# Editing a minibinder against L-rhamnose mutarotase

The target was L-rhamnose mutarotase from Cohnella.

Target sequence: MKRHAYRMSVKKGCEEIYIKHHEQVLPGLLQALKESGIRNYSIFMDGTDLFAYMECDDIDGAWAYVRSHPANEEWSILLTPIMALVDSKDVEPRMKPMKEVFRLDDE

Starting binder sequence: GFDFFDDDPELKELAEKAENAEDDEEQVEYLLKIFKVLFKRFVENPEKYLTDPKSARESKDLLRVFRRAKELIPGLTSKDVLAYARSD

The two are predicted to dock like this:
């Protein structure tokens, strides 16, 4: 499967709220993510910095599916108030793609 | 229903207006005003949502208000609601 990594940020002071929301992700969103073809999705946090990793052969199709899903609209209501811009030039909070620079192939 | 916020005069007034609305568009207008109040309070003091029961309840109410507005006007999106809440 193809690998993808993204940067995100939370607003200062919202770190624990972000963690708390992810302790009970909306079941409809979990289902939508699974249906999209995304696998091995992990989010790592260091202070306000977030790093997402996932695997998907058609990532653009997967995000289009998730973003149009009603569960994602509800999730956006919960998360948007606590998300920060990754770049000062951004208009909205976004997942910014990261370049893969190394992978150890275990096979 | 719209009986939440009894201990909050600003939200109570908006909730009463939403309940007394003449049609769905007017009802959603007041629901969006409620959403905007809750959104701005949360954005201004987000850390209180972990320690203050009223603030924690208000974060859940954001989603409840969105769901109700969308039931009345199914074409309403989270992007529309969030854009309204950020406006002055």
């Amino acid at each position: 499967m193809k690998r993808h990594a993204y940067r995100m940020s939370v607003k200062k002071g919202c770190e624990e709220i972000y963690i708390k929301h992810h302790e009970q992700v909306l079941p409809g969103l979990l289902q939508a993510l699974k249906e999209s073809g995304i696998r091995n999705y992990s989010i790592f946090m260091d202070g306000t910095d977030l790093f997402a990793y996932m695997e998907c052969d058609d990532i653009d199709g997967a995000w289009a599916y998730v973003r149009s899903h009603p569960a994602n609209e509800e999730w956006s209501i919960l998360l948007t108030p606590i998300m920060a811009l990754v770049d000062s030039k951004d208009v909205e909070p976004r997942m910014k793609p990261m370049k893969e620079v190394f992978r150890l192939d275990d096979e | 229903g719209f009986d939440f916020f009894d201990d909050d005069p600003e939200l109570k007034e908006l909730a009463e207006k939403a309940e007394n609305a003449e049609d769905d568009e007017e009802q959603v207008e007041y629901l969006l005003k409620i959403f905007k109040v809750l959104f701005k309070r949360f954005v201004e003091n987000p850390e209180k949502y972990l320690t203050d029961p009223k603030s924690a309840r208000e974060s859940k109410d954001l989603l409840r208000v969105f769901r109700r507005a969308k039931e009345l006007i199914p074409g309403l999106t989270s992007k529309d609601v969030l854009a309204y809440a950020r406006s002055d």

All structures and binding outcomes described here were predicted by computation, not measured.

## Candidate 1

F35W+F39L, made on the starting design as the first template, ranked lower and was dropped. In the binder's second helix, W35 still lay against target I77 and L39 against target P81, while a contact with I77 passed from binder L82 to V81. A larger ring beside a smaller aliphatic side chain may have fitted this hydrophobic patch less well than the phenylalanines.

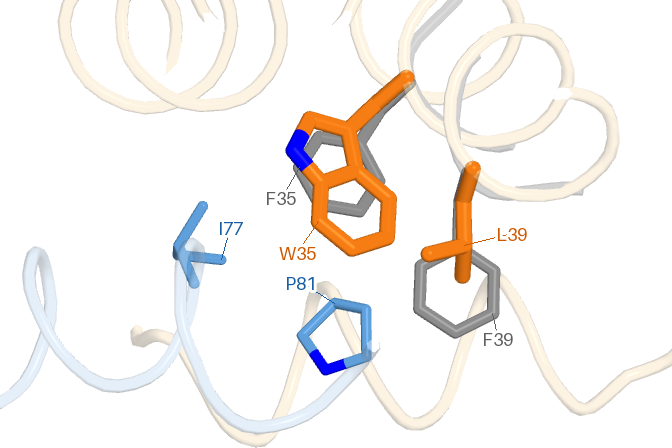
F35W+F39L near target I77 and P81, with old side chains in gray, new ones in orange and target residues in blue. The close-ups each come from a single predicted structure, whose polar contacts are dashed; the text goes by what most predictions agree on, which may be fewer bonds.

## Candidate 2

F35M+F66Y was predicted to be strongly deleterious, so the template stood. Binder M35 lost the hold that phenylalanine had on target I77, and Y66 kept target E74 and I77 but left E73. Binder F39, L62 and V81 picked up contacts with I77, apparently without making up for the original rings. Neither edit could be blamed alone.

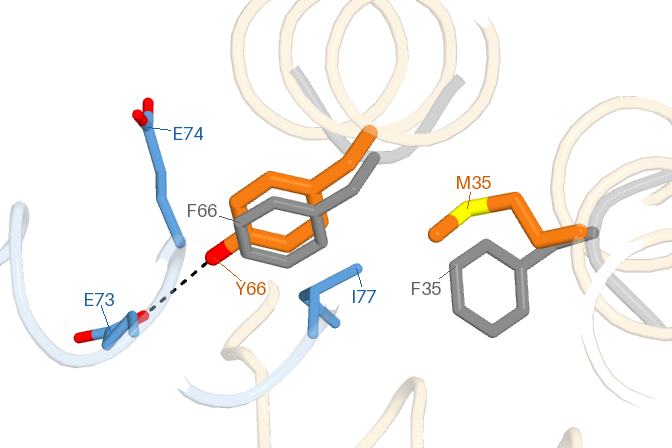
F35M+F66Y beside target E73, E74 and I77.

## Candidate 3

With F42H+V43S, the design was more likely to bind, by the model, and became the template. Binder F42 had rested on target I17, P81 and I82, whereas H42 only grazed P81. Serine at binder position 43 traded valine's packing on P81 for a backbone hydrogen bond to target K11. Binder F39 also reached target T80, and R86 reached target L85. More polar residues in this part of the second helix may have let the rest of the binder settle better.

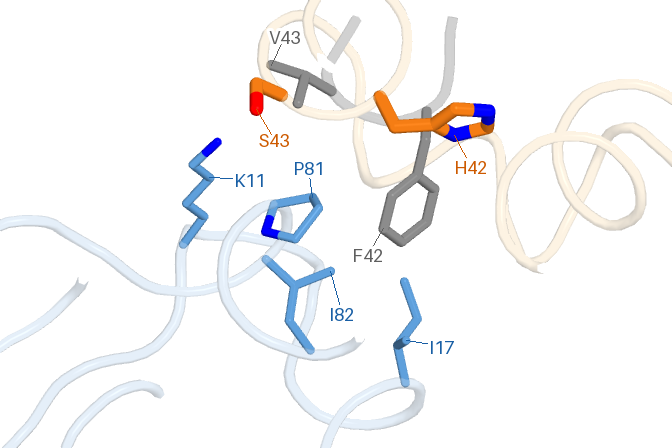
F42H+V43S with target K11, I17, P81 and I82.

## Candidate 4

S43V+Y49W+L62M was expected to help, and all three edits entered the template. Binder Y49 had touched only target I17, but W49 extended to K20 and H21, plausibly because its broad indole ring could cover more of that helix. Binder V43 exchanged the bond to target K11 for packing on P81. M62, like the leucine before it, hardly met target I77 or P81, although binder L63 gained contact with I77. The tryptophan offered the clearest explanation, but it was never tested alone.

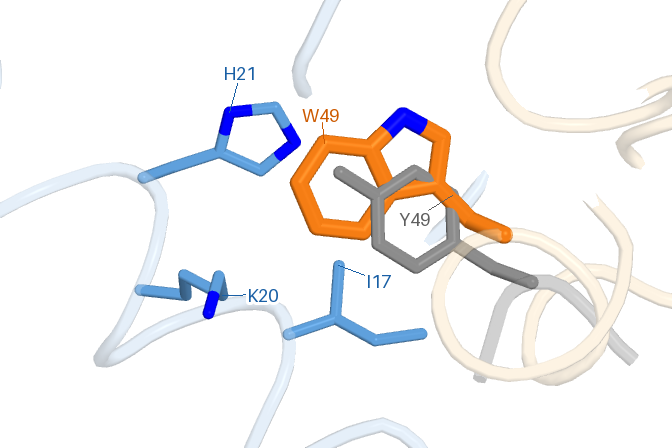
Y49W alongside target I17, K20 and H21.

## Candidate 5

M62F+L82M ranked far below the template and was discarded. Locally, both edits added packing: binder F62 pressed against target I77 and P81, and M82 reached I77 as well as T80. Elsewhere, binder F39, V43 and W49 lost target T80, P81 and K20, respectively. Extra bulk in the middle of the interface may have pushed its other parts out of place.

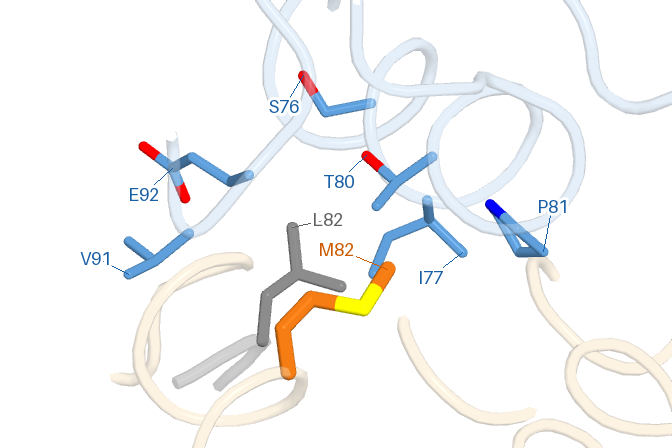
L82M among target residues including I77, T80 and P81.

## Candidate 6

The model judged E47F+L63Q+K79N much less likely to bind, and the template was kept. Binder L63 had nestled against target E74, I77 and L78, while E47 and K79 sat at the fringes. The edited binder could not be placed reliably, so there were no new contacts to interpret. Putting a polar amide against hydrophobic I77 and L78 was one possible cause.

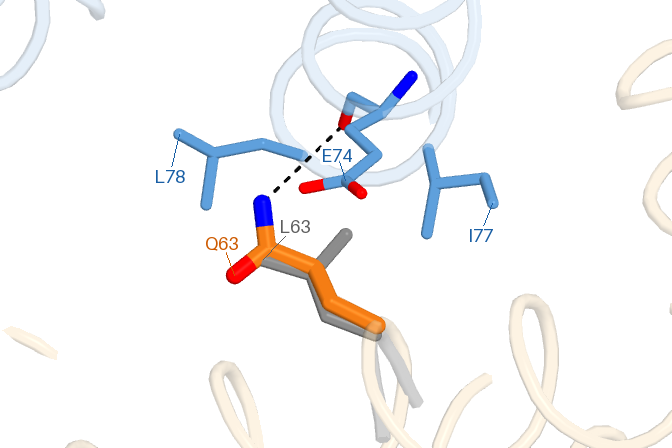
L63Q with target E74, I77 and L78.

## Candidate 7

S59H+S78T was expected to hurt badly and went no further. Binder H59 packed against target L78 and hydrogen-bonded to its backbone, where serine had hardly reached. In the fifth helix, T78 stayed against target E73 and I77 but lacked serine's backbone hydrogen bond to E73. Binder F39 also lost target T80, and A83 lost target V91, though other contacts formed. Threonine's extra methyl group may have disturbed a close fit.

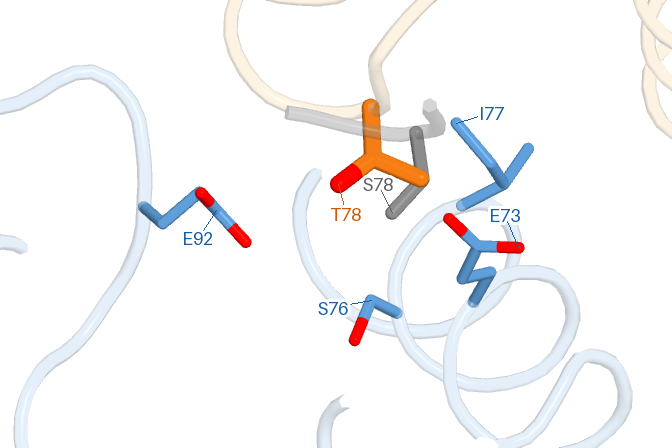
S78T near target E73, S76, I77 and E92.

## Candidate 8

L50Q+K79R+R86N was predicted to be deleterious, leaving the template unchanged. Binder L50 had lain on target E16 and I17; Q50 left I17 and formed hydrogen bonds to E15 and the backbone of G13. Binder N86 gave up arginine's packing on target L85 and V91 and its bond to the V91 backbone, while R79 remained peripheral. Contacts with target T80, P81 and K20 also disappeared. The new polar bonds probably could not repay the lost nonpolar burial.

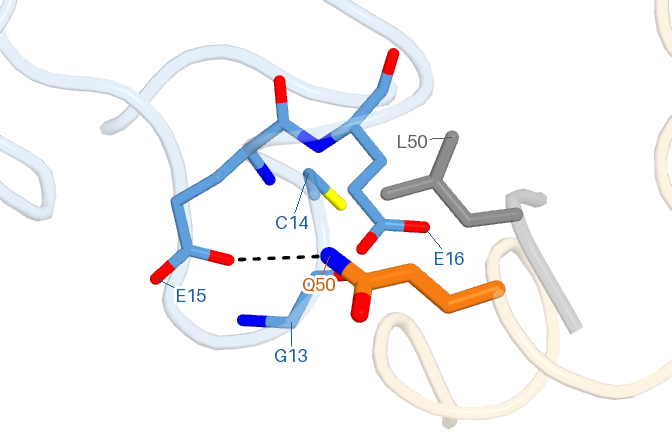
L50Q near target G13, C14, E15 and E16, with the old binder overlaid on the new pose.

## Candidate 9

L50E+K70L+T77A ranked much lower and was set aside. Binder E50 touched only target G13, abandoning E16 and I17, and L70 could not replace lysine's salt bridge to target E73. Binder loop position 77 stayed marginal. Although binder S78 gained a hydrogen bond to E73, contacts with target T80, P81 and H21 were lost. Charge may have mattered twice, since an acid arrived near target E16 as a base left E73.

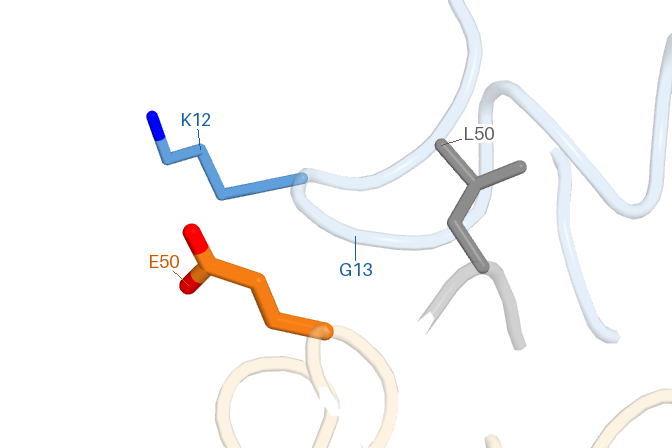
L50E beside target K12 and G13, with the old binder superimposed on the new pose.

## Candidate 10

For H42F+S78P, the prediction was strongly deleterious, and the template held. Binder F42 regained target I17 and I82, but binder F39, V43 and W49 lost target T80, P81 and K20, respectively. Binder P78 added contact with target S76 while losing the backbone hydrogen bond to E73, consistent with proline having no amide hydrogen to donate. Either edit could have contributed to the decline.

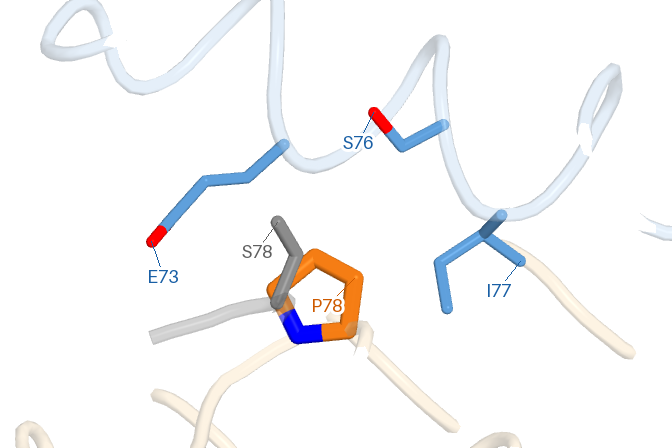
S78P against target E73, S76 and I77.

## Candidate 11

V43S+K79R was predicted to be beneficial and gave the new template. Binder S43 again swapped packing on target P81 for the backbone hydrogen bond to K11. Where binder K79 had only skimmed target V91 and E92, R79 lay against the valine and formed a salt bridge with the glutamate, a pairing suited to arginine's long stem and charged tip. Binder L50 also gained target K20, and L82 gained target E92. The same arginine had scarcely engaged in candidate 8, so its role seemed to depend on context.

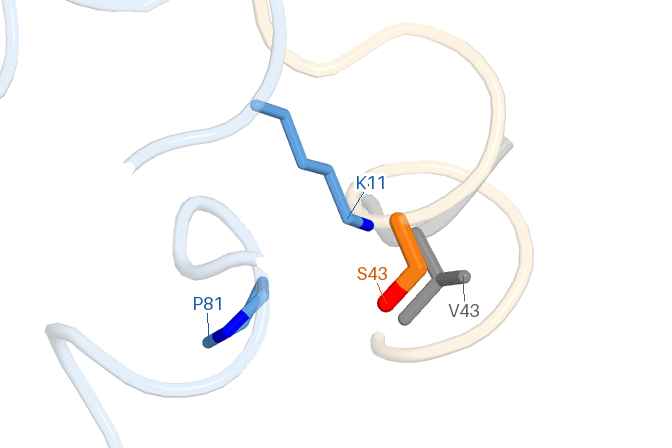
V43S with target K11 and P81.

## Candidate 12

S59R+S78V made binding less likely, by the model, and was not retained. Binder R59 reached target L78, but L63 let go of it; binder W49 also lost target K20, and F66 lost target E74. V78 touched target E73, S76 and I77 without the backbone hydrogen bond. Threonine, proline and valine had now all lost that bond, suggesting that it depended on serine's small, unbranched shape, although each came with another edit.

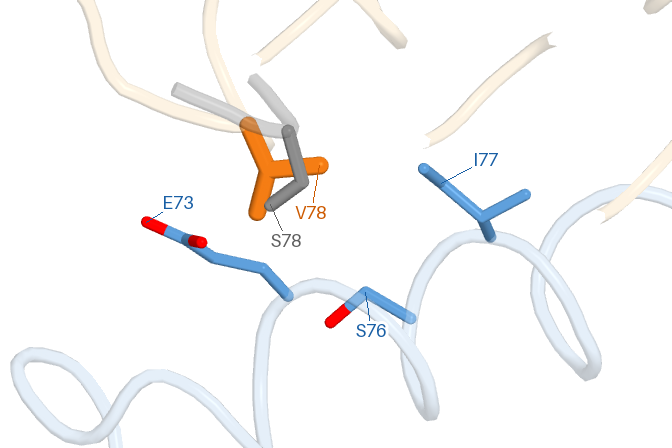
S78V next to target E73, S76 and I77.

## Candidate 13

L63M+A83K was predicted to be neutral, so the template stayed. Binder M63 preserved leucine's contacts with target E74 and L78 and added I77, while K83 rested on target V91 as alanine had. Methionine, unlike the glutamine tried earlier, kept position 63 hydrophobic, which may explain why it was tolerated.

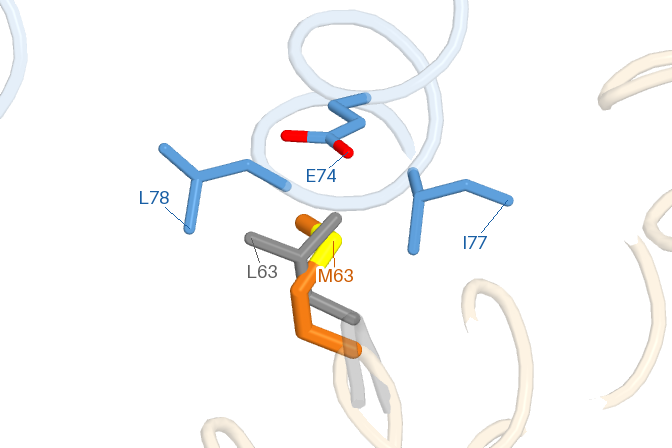
L63M beside target E74, I77 and L78.

## Candidate 14

S43E+M62L ranked about level with the template and was not adopted. Binder E43 replaced the backbone hydrogen bond to target K11 with a salt bridge and also touched P81. At binder position 62, packing moved from target P81 to I77. Binder L82 lost target I77 and E92, and R86 lost target L85, so gains and losses may have cancelled.

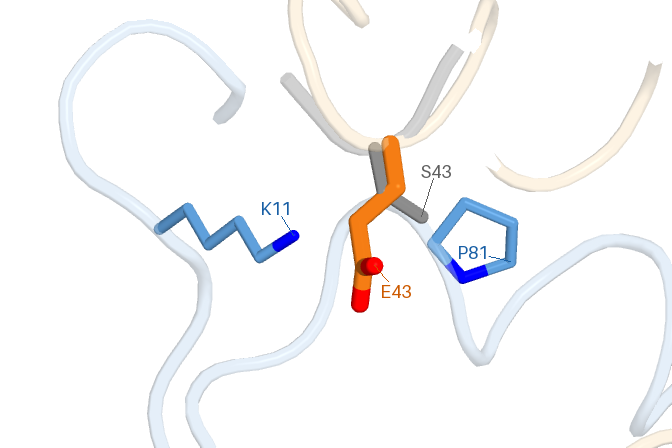
S43E near target K11 and P81.

## Candidate 15

S43V+K60E was expected neither to help nor to hurt, and the template remained. Binder V43 returned to target P81 at the cost of the bond to K11, and position 60 made no lasting target contact with either charge. The apparent tolerance for valine hinted that K79R had mattered more than V43S in candidate 11, though K60E clouded the comparison.

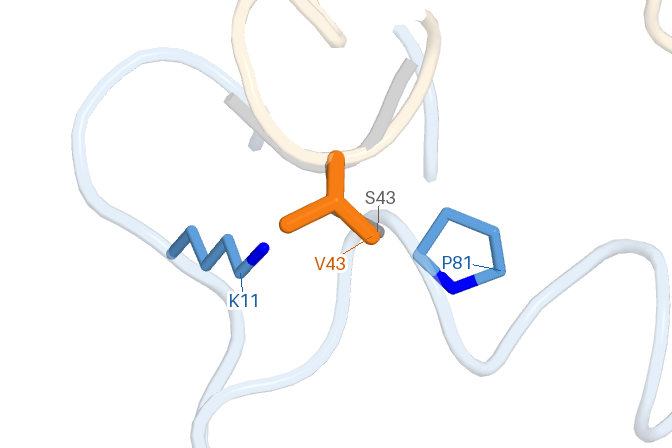
S43V alongside target K11 and P81.

## Candidate 16

F39H+S43T+L50P was far less likely to bind, by the model, and was rejected. Binder H39 kept target P81 but lost T80, and T43 touched P81 instead of bonding to K11. P50 largely withdrew from the surface that leucine had covered at target E16, I17 and K20, and binder W49 lost K20 too. Proline may have distorted the third helix. New hydrogen bonds from binder R86 to the target backbone at S88 and D90 evidently did not compensate.

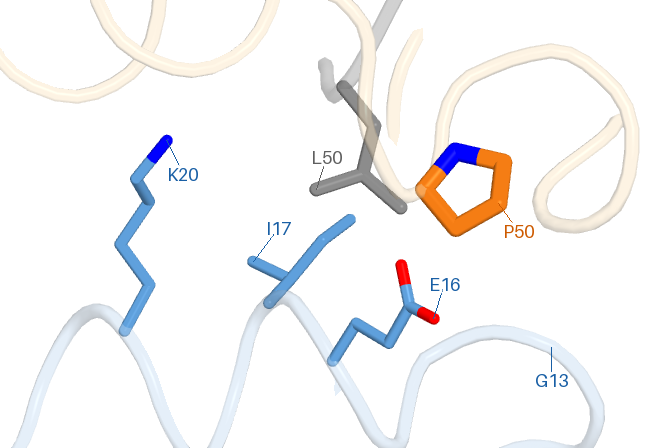
L50P with target G13, E16, I17 and K20.

## What this target wants from a binder

The best design was candidate 11, which ranked far above the start and differed from it by F42H+V43S+Y49W+L62M+K79R.

Final binder sequence: GFDFFDDDPELKELAEKAENAEDDEEQVEYLLKIFKVLFKRHSENPEKWLTDPKSARESKDMLRVFRRAKELIPGLTSRDVLAYARSD

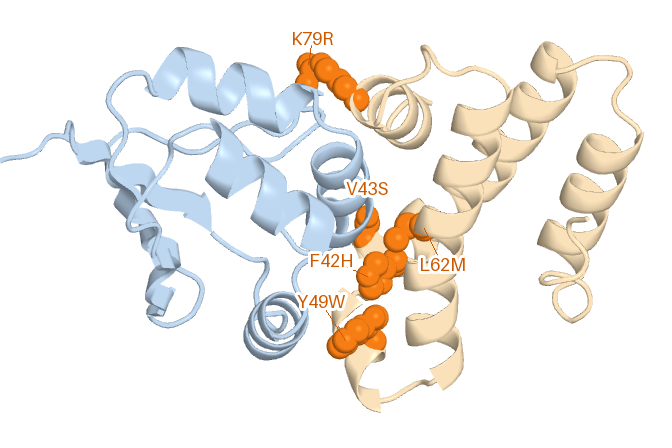
The final complex, with the target in pale blue, the binder in pale orange and side chains that differ from the start as orange spheres.

The predictions favored a hydrophobic center over target I77, L78, T80 and P81, built from binder phenylalanines at 35, 39 and 66, leucine or methionine at 62 and 63, and leucine at 82. A second patch, around target I17 and K20, was best served by a broad aromatic ring at binder 49 and leucine at 50.

Around these patches, the favored design paired binder R67, K70 and R79 with acidic target E74, E73 and E92, respectively, and laid R86 along the target loop at L85 and V91. It kept a small serine at binder 78 for the backbone bond to E73 and carried histidine at 42, while position 43 appeared to accept serine, valine or glutamate.

The predictions disfavored candidates that replaced the central phenylalanines, put an aromatic ring at 62 or an amide at 63, placed a polar residue or proline at 50, or put a branched residue or proline at 78. Because the edits came in groups, these preferences remained inferences. Across them, a new local contact was a poor guide to predicted binding when established contacts were lost elsewhere.